The target is TsaB, the type 1 dimerization subunit of the tRNA (adenosine(37)-N6)-threonylcarbamoyltransferase complex, from a Verrucomicrobiota bacterium.

Target sequence: MNRLIIENSGATGTLVVAKDGVIMLDQYFRGAAELAVCVEAVTESAGKPDEIIVGIGPGSYTGLRVAVATVLGMKLALGCRAFGCPSVLGYPGLNYVVIGDARRGTLFLADIRNGVMSDLPRLIPREEVLQQVGKIDTQQLFVTSRIAELSEAEVLIPEARWLVHRESSYTESIEPIYLKEPHITKPMDR

Starting minibinder sequence: MTKEEEYQWKLMPLFIKYLDKILQVAKDSDDDDDDDDDVDRQIQRILREFKPDVERERRKYEKQ

Predicted structure:
């Protein structure tokens, strides 16, 4: 089983080639141009992958869309199977919280238990981050980039190498995870 | 190399052209959230244009 894994939701992208679950290649790339070069080089040297796993976020919208578009093109041209995997699983360990920058003064928060998302990632206002983290009993906290309120958190980007063995969380859809504001309900007059 | 594998490698130049177009969309975009739908539309248009090129090459393989 030749598998290509692409994760590009963070500031730097990573690409892994795994054969029968063993990592054969692990590379960083920055931006769409380097991703294209990496994909071309891997395809020429290792042949077409049997499966492609793409990180589907949350994270950088441009990075995610480029990665997904690359995978869609490979699927169409090369006949590879393609699966999504939540990017928040791209971290070492089985029990942790990851918090990252979303947009317009918000952060996303994901709670990982036993190697899977316990719930969908949620958006929180930046000013609420200490309160929200305080509600969660976690042994490990990652941030995708420095967050001043969370100076004790380890700064780590999600990486493709951690997605290799997350097969139980692979999805048929490769559409990126869309984050919504929590509990916005608009009951209409009945 | 199988016939199917040989055909798929003939598609590589078309795939590279496709990646160049995706790269251009990424270079032209910014991180303004209000433009997300435009980037998605451009990518979908590029994909729709790419499909006929792939199908045309597949027909050549099928007619062999």
């Amino acid at each position: 089983m030749n598998r290509l894994i692409i994760e590009n939701s963070g500031a730097t992208g990573t690409l892994v080639v795994a054969k029968d679950g063993v990592i054969m290649l692990d590379q960083y790339f920055r931006g769409a141009a380097e991703l294209a070069v990496c994909v071309e080089a891997v395809t020429e040297s290792a042949g077409k992958p049997d499966e492609i796993i793409v990180g589907i976020g949350p994270g950088s919208y441009t990075g995610l869309r480029v990665a997904v578009a690359t995978v869609l093109g490979m699927k169409l041209a090369l006949g590879c199977r393609a699966f999504g995997c939540p990017s928040v699983l791209g971290y070492p360990g089985l029990n942790y919280v990851v918090i990252g920058d979303a947009r317009r003064g918000t952060l996303f928060l994901a709670d990982i238990r036993n190697g899977v998302m316990s719930d969908l990632p949620r958006l929180i206002p930046r000013e609420e981050v200490l309160q929200q983290v305080g509600k969660i009993d976690t042994q490990q906290l990652f941030v995708t980039s420095r967050i001043a309120e969370l100076s004790e958190a380890e700064v780590l980007i999600p990486e493709a190498r951690w997605l290799v063995h997350r097969e139980s969380s692979y999805t048929e859809s490769i559409e990126p995870i869309y984050l919504k504001e929590p509990h916005i309900t608009k009951p209409m007059d009945r | 190399m199988t016939k199917e594998e040989e055909y798929q490698w003939k598609l590589m130049p078309l795939f590279i052209k496709y990646l160049d177009k995706i790269l251009q969309v990424a270079k032209d975009s910014d991180d303004d959230d209000d433009d997300d739908d435009d980037v998605d539309r451009q990518i979908q248009r590029i994909l729709r244009e790419f499909k006929p090129d792939v199908e045309r090459e597949r027909r050549k393989y099928e007619k062999q």

All structures and binding outcomes described here are computed predictions, and none has been tested experimentally.

## Step 1: F15L

F15L is a probable wash for predicted binding, so the starting design remains the current lead. On binder helix 1, F15 rests against target V39, G73, M74 and A77. Leucine keeps only G73 and M74, while binder M12 gains contact with target E40. A smaller hydrophobic side chain appears sufficient here.

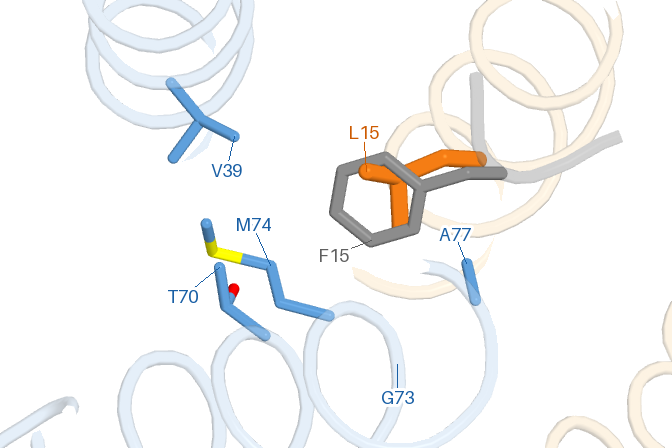
F15L, with the old side chain in gray, the new one in orange, and target V39, T70, G73, M74 and A77 in blue. Only one of the repeated predictions is pictured each time, with dashes for its possible hydrogen bonds; the text follows the consensus of the predictions, so the two can differ.

## Step 2: I22W

In the I22W variant, the binder's modelled hold on the target is weaker, and the edit is dropped. Binder I22, on helix 1, lies against target A69. The variant cannot be placed reliably, so its contacts are unknown, but the indole may be too bulky for a site so close to the target helix.

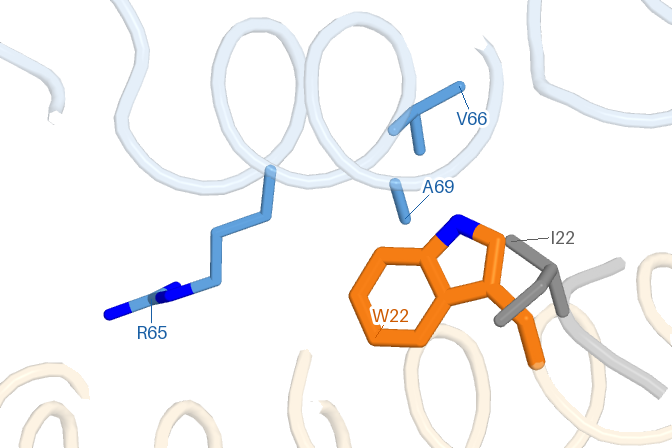
I22W beside target R65, V66 and A69.

## Step 3: F50L

Swapping in F50L is predicted to give a weaker binder, so F50 stays. This helix 2 residue covers target G73 and L76, whereas the leucine variant yields no dependable model. Glycine leaves the target backbone exposed, and a flat ring plausibly covers that surface better than a shorter, branched side chain.

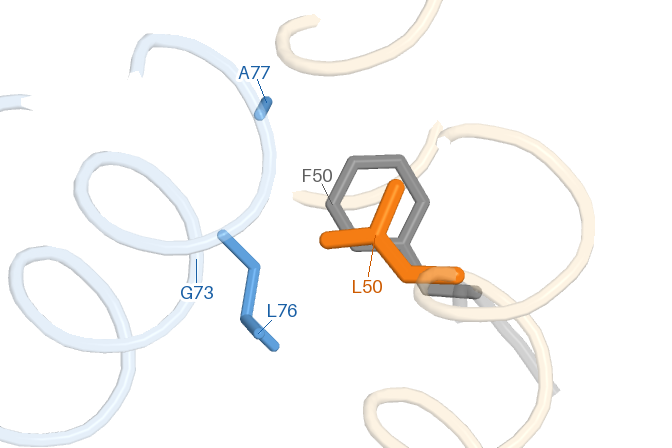
F50L with target G73, L76 and A77.

## Step 4: L19F/D34K

L19F/D34K is expected to weaken binding greatly, and neither edit is kept. In the current lead, L19 on helix 1 contacts target A36 and T70, and D34 in the binder's loop forms a salt bridge with target R104. The variant's binding mode is uncertain. Phenylalanine could crowd the helical contact and lysine could repel the arginine, but the two effects cannot be separated.

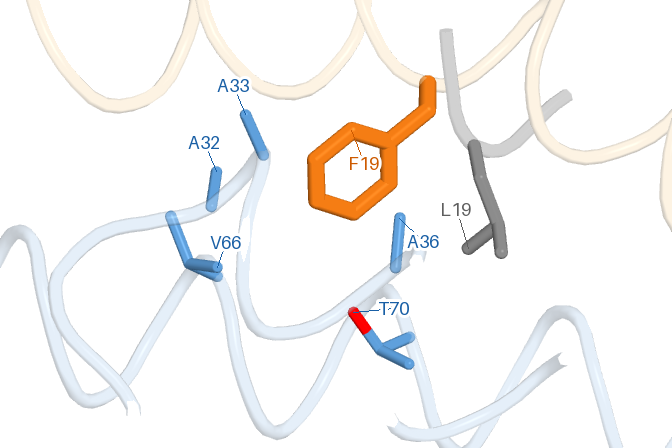
L19F among target A32, A33, A36, V66 and T70.

## Step 5: Y18H/D20E

Predicted affinity for the Y18H/D20E variant drops sharply, and the current lead stands. On binder helix 1, Y18 lies over target A69 and G73 and hydrogen-bonds to the A69 backbone, while D20 has no consistent target partner. No trustworthy placement emerges for the variant. Histidine may be too short to preserve the hydrogen bond, although a contribution from D20E is not excluded.

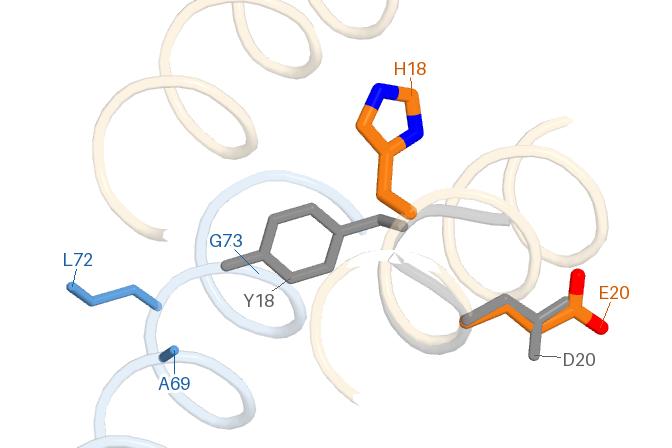
Y18H/D20E with target A69, L72 and G73.

## Step 6: S29L

S29L probably makes no difference to predicted binding and is not carried forward. Binder S29, on helix 1, only grazes target T62, and leucine does the same. The position seems too peripheral for added hydrophobic surface to become buried.

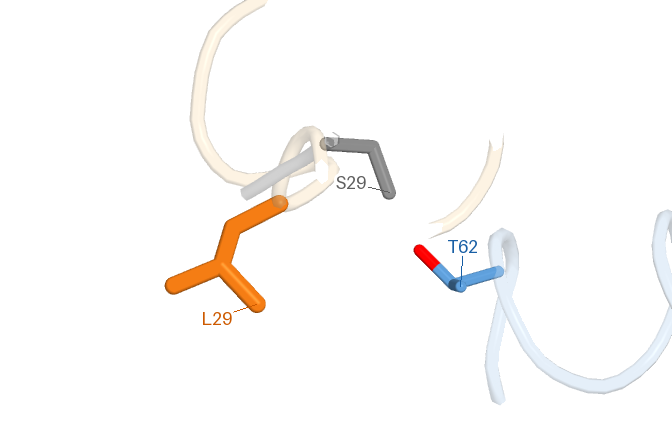
S29L near target T62.

## Step 7: I16V

With I16V, the binder's computed hold on the target is about the same, and I16 is retained. This helix 1 isoleucine leans on target E40, which the shorter valine scarcely reaches. Elsewhere, binder V54 gains contact with target A77, and binder R58 hydrogen-bonds to the backbone of target L76. Either these gains compensate, or a nonpolar contact with glutamate is worth little.

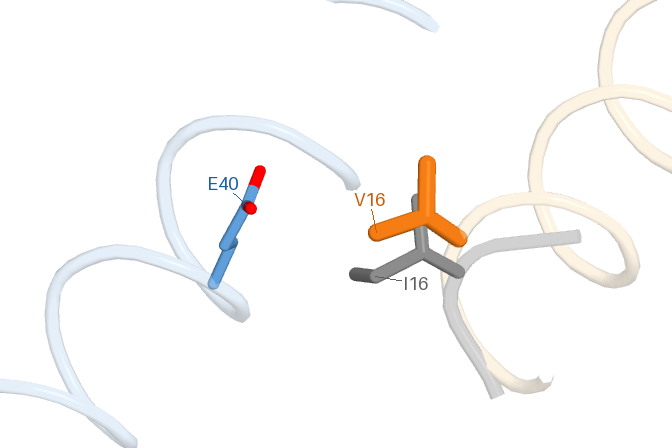
I16V opposite target E40.

## Step 8: F50Y

Swapping in F50Y is predicted to leave an about equally good binder, so the current lead is unchanged. Tyrosine preserves the contacts with target G73 and L76 and adds a hydrogen bond to the G73 backbone. Together with F50L, this suggests that the ring matters most. The new bond may merely repay the cost of removing water from the hydroxyl.

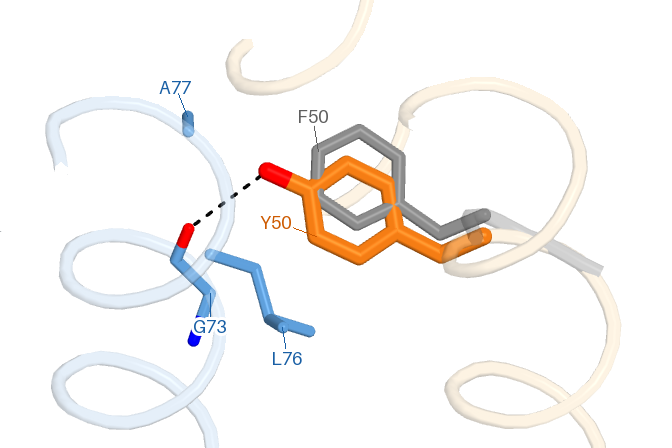
F50Y against target G73, L76 and A77.

## Step 9: V39F

The binder edit V39F is expected to improve binding, and the variant becomes the current lead. On helix 2, valine only brushes target R65, whereas phenylalanine settles against both R65 and V66. The ring probably fills space that valine cannot reach, using the aliphatic part of the arginine as a packing surface. Nearby, contact with target Y61 passes from binder D36 to D34, and binder I43 loses contact with target R65.

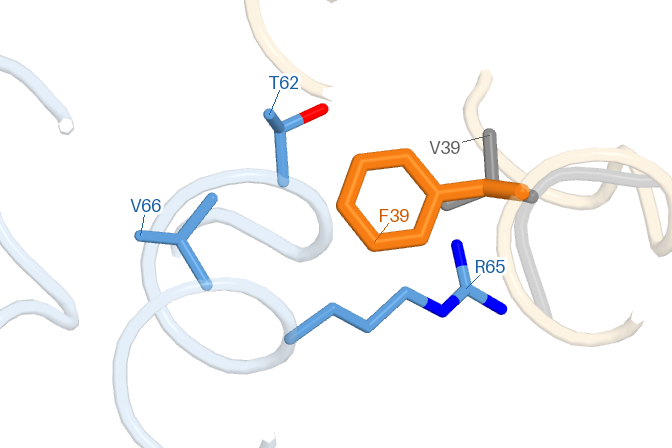
Binder edit V39F with target T62, R65 and V66.

## Step 10: I16K/S29K

Predicted affinity for the I16K/S29K variant goes up, and both edits join V39F in the current lead. Binder K16 contacts target E40 as isoleucine does, and binder K29 has the same marginal contact with target T62 as serine, so the contacts alone do not explain the gain. A positive charge near target E40 and E44 is a plausible benefit, but neither edit is tested alone.

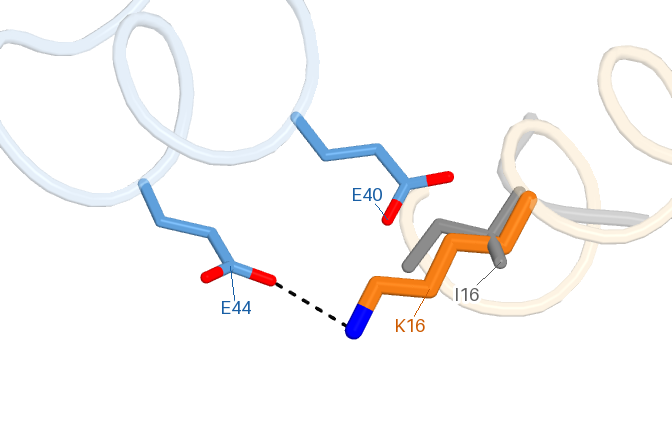
I16K facing target E40 and E44.

## Step 11: F15L

On the current lead, F15L is again a likely wash for predicted binding, and F15 stays. Phenylalanine here meets target V39, G73 and M74, and leucine gives up V39. As in step 1, covering G73 and M74 seems to be enough.

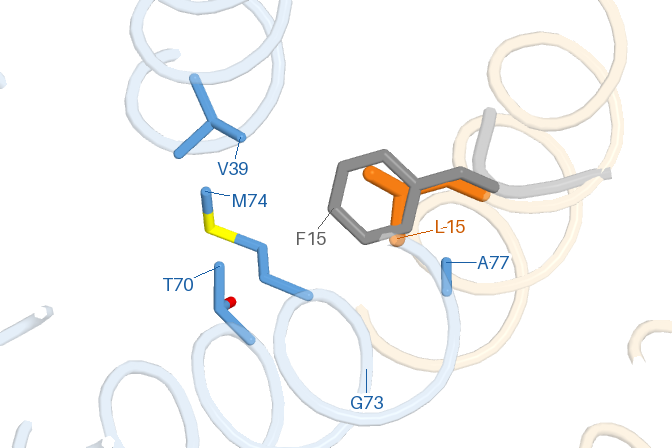
F15L with target V39, T70, G73, M74 and A77.

## Step 12: D37N/F50M

In the D37N/F50M variant, the binder's modelled hold is far weaker, and both edits are discarded. Position 37, on binder helix 2, makes no lasting target contact as either residue. Binder M50 touches target G73, L76 and A77 just as F50 does. However, binder Y18 loses both its packing and its hydrogen bond with target A69, and contact with target A77 shifts from binder L11 to F15. A flexible side chain in place of the ring may alter how helix 1 sits, though D37N could also contribute.

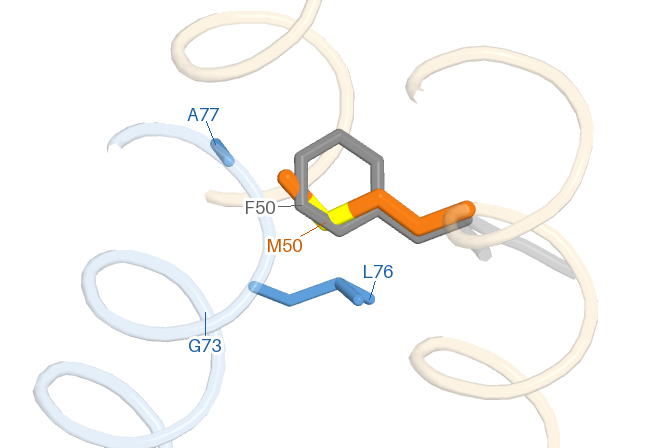
F50M beside target G73, L76 and A77.

## Step 13: Y18E

Swapping in Y18E is predicted to make a much weaker binder, so Y18 is kept. Glutamate loses the hydrogen bond to the backbone of target A69 and only skims A69 and G73. Binder I43 also loses target A69, while binder I22 gains target V66. This single edit isolates the importance of Y18: a carboxylate is presumably costly to bury here, and it supplies neither a ring nor a hydrogen-bond donor.

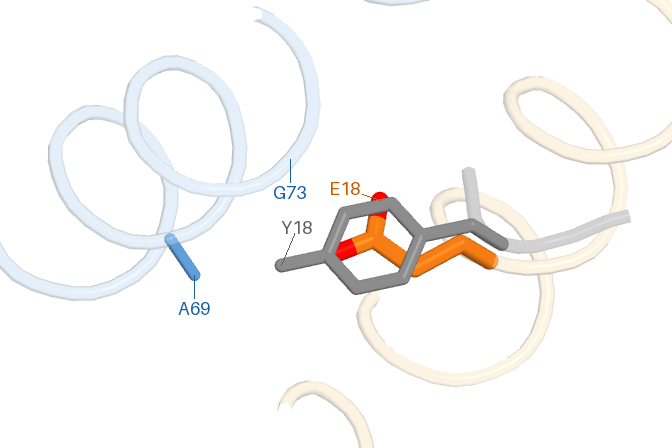
Y18E over target A69 and G73.

## Step 14: D34I

D34I is expected to improve binding and is added to the current lead. In the binder's loop, D34 forms salt bridges with target R103 and R104, whereas isoleucine has no persistent target contact. The backbone of binder D32 also loses its hydrogen bond to target R103, and binder I43 loses contact with target A69, while binder D40 gains a hydrogen bond to target Y61. These changes do not readily explain the outcome. Releasing the acidic loop may let helix 2 sit more favorably.

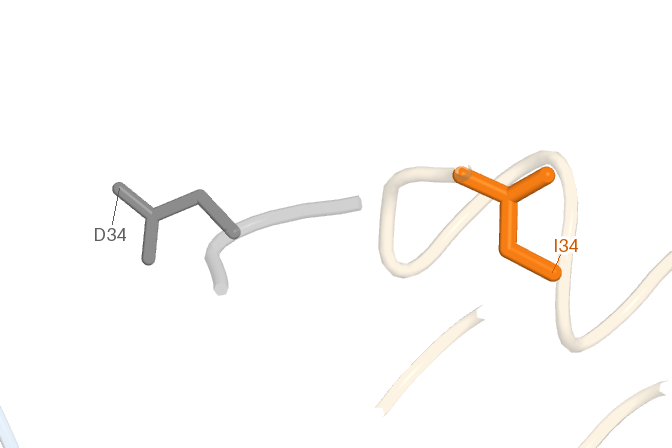
D34I, with the old binder laid onto the new pose and no target residue close enough to be drawn.

## Step 15: D37A

Predicted affinity for the D37A variant stays about the same, and the edit is not adopted. Neither aspartate nor alanine engages the target consistently from this helix 2 position. The charge appears dispensable, which points to F50M as the likelier cause of the decline in step 12, without proving it.

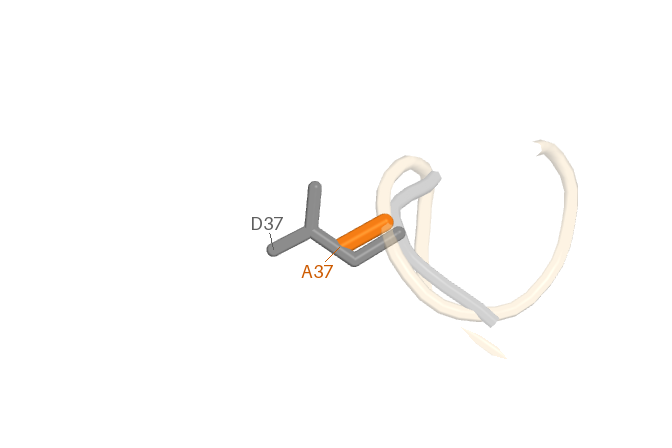
D37A, with no target residue near enough to be drawn.

## Final design

The best design overall carries I16K/S29K/D34I/V39F. Its interface is modelled with confidence, and its predicted binding is far better than that of the starting design.

Final sequence: MTKEEEYQWKLMPLFKKYLDKILQVAKDKDDDDIDDDDFDRQIQRILREFKPDVERERRKYEKQ

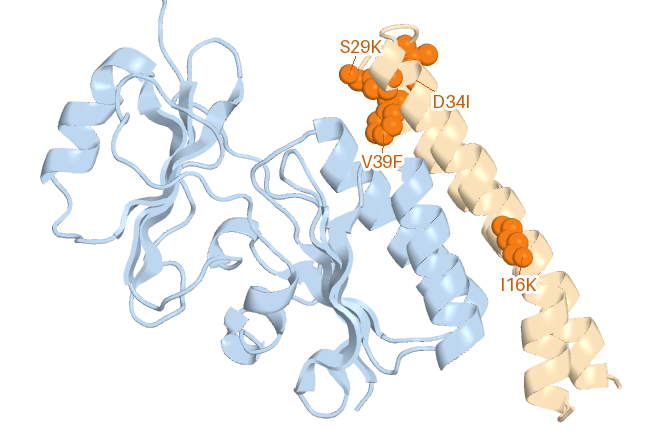
The whole final complex, with the target in pale blue, the binder in pale orange, and the side chains that differ from the start as orange spheres.

## What the target wants from a binder

The predictions favor two binder helices that lay aromatic and aliphatic side chains along the target's helical surface from Y61 to A77. The clearest requirements lie over the small target residues A69 and G73. Binder position 18 does best with tyrosine, which combines packing with a hydrogen bond to the target backbone, and position 50 with phenylalanine or tyrosine. At binder position 39, phenylalanine is preferred to valine, and in the final model it contacts target Y61, T62 and R65. Binder position 15 accepts phenylalanine or leucine, while L11, M12, L19, I22, L23 and L47 supply further nonpolar contact.

Around this core, the favored design has complementary polar groups. Binder K16, introduced together with K29, forms a salt bridge with target E44 in the final model, and binder D40 pairs with target R65 and hydrogen-bonds to target Y61. Salt bridges from binder position 34 appear unnecessary, since isoleucine fares better there than aspartate.

The predictions argue against glutamate at binder position 18, tryptophan at 22 and loss of the ring at 50. They also strongly disfavor L19F/D34K and Y18H/D20E, whose individual edits remain unresolved. The peripheral edits S29L and D37A bring no predicted benefit.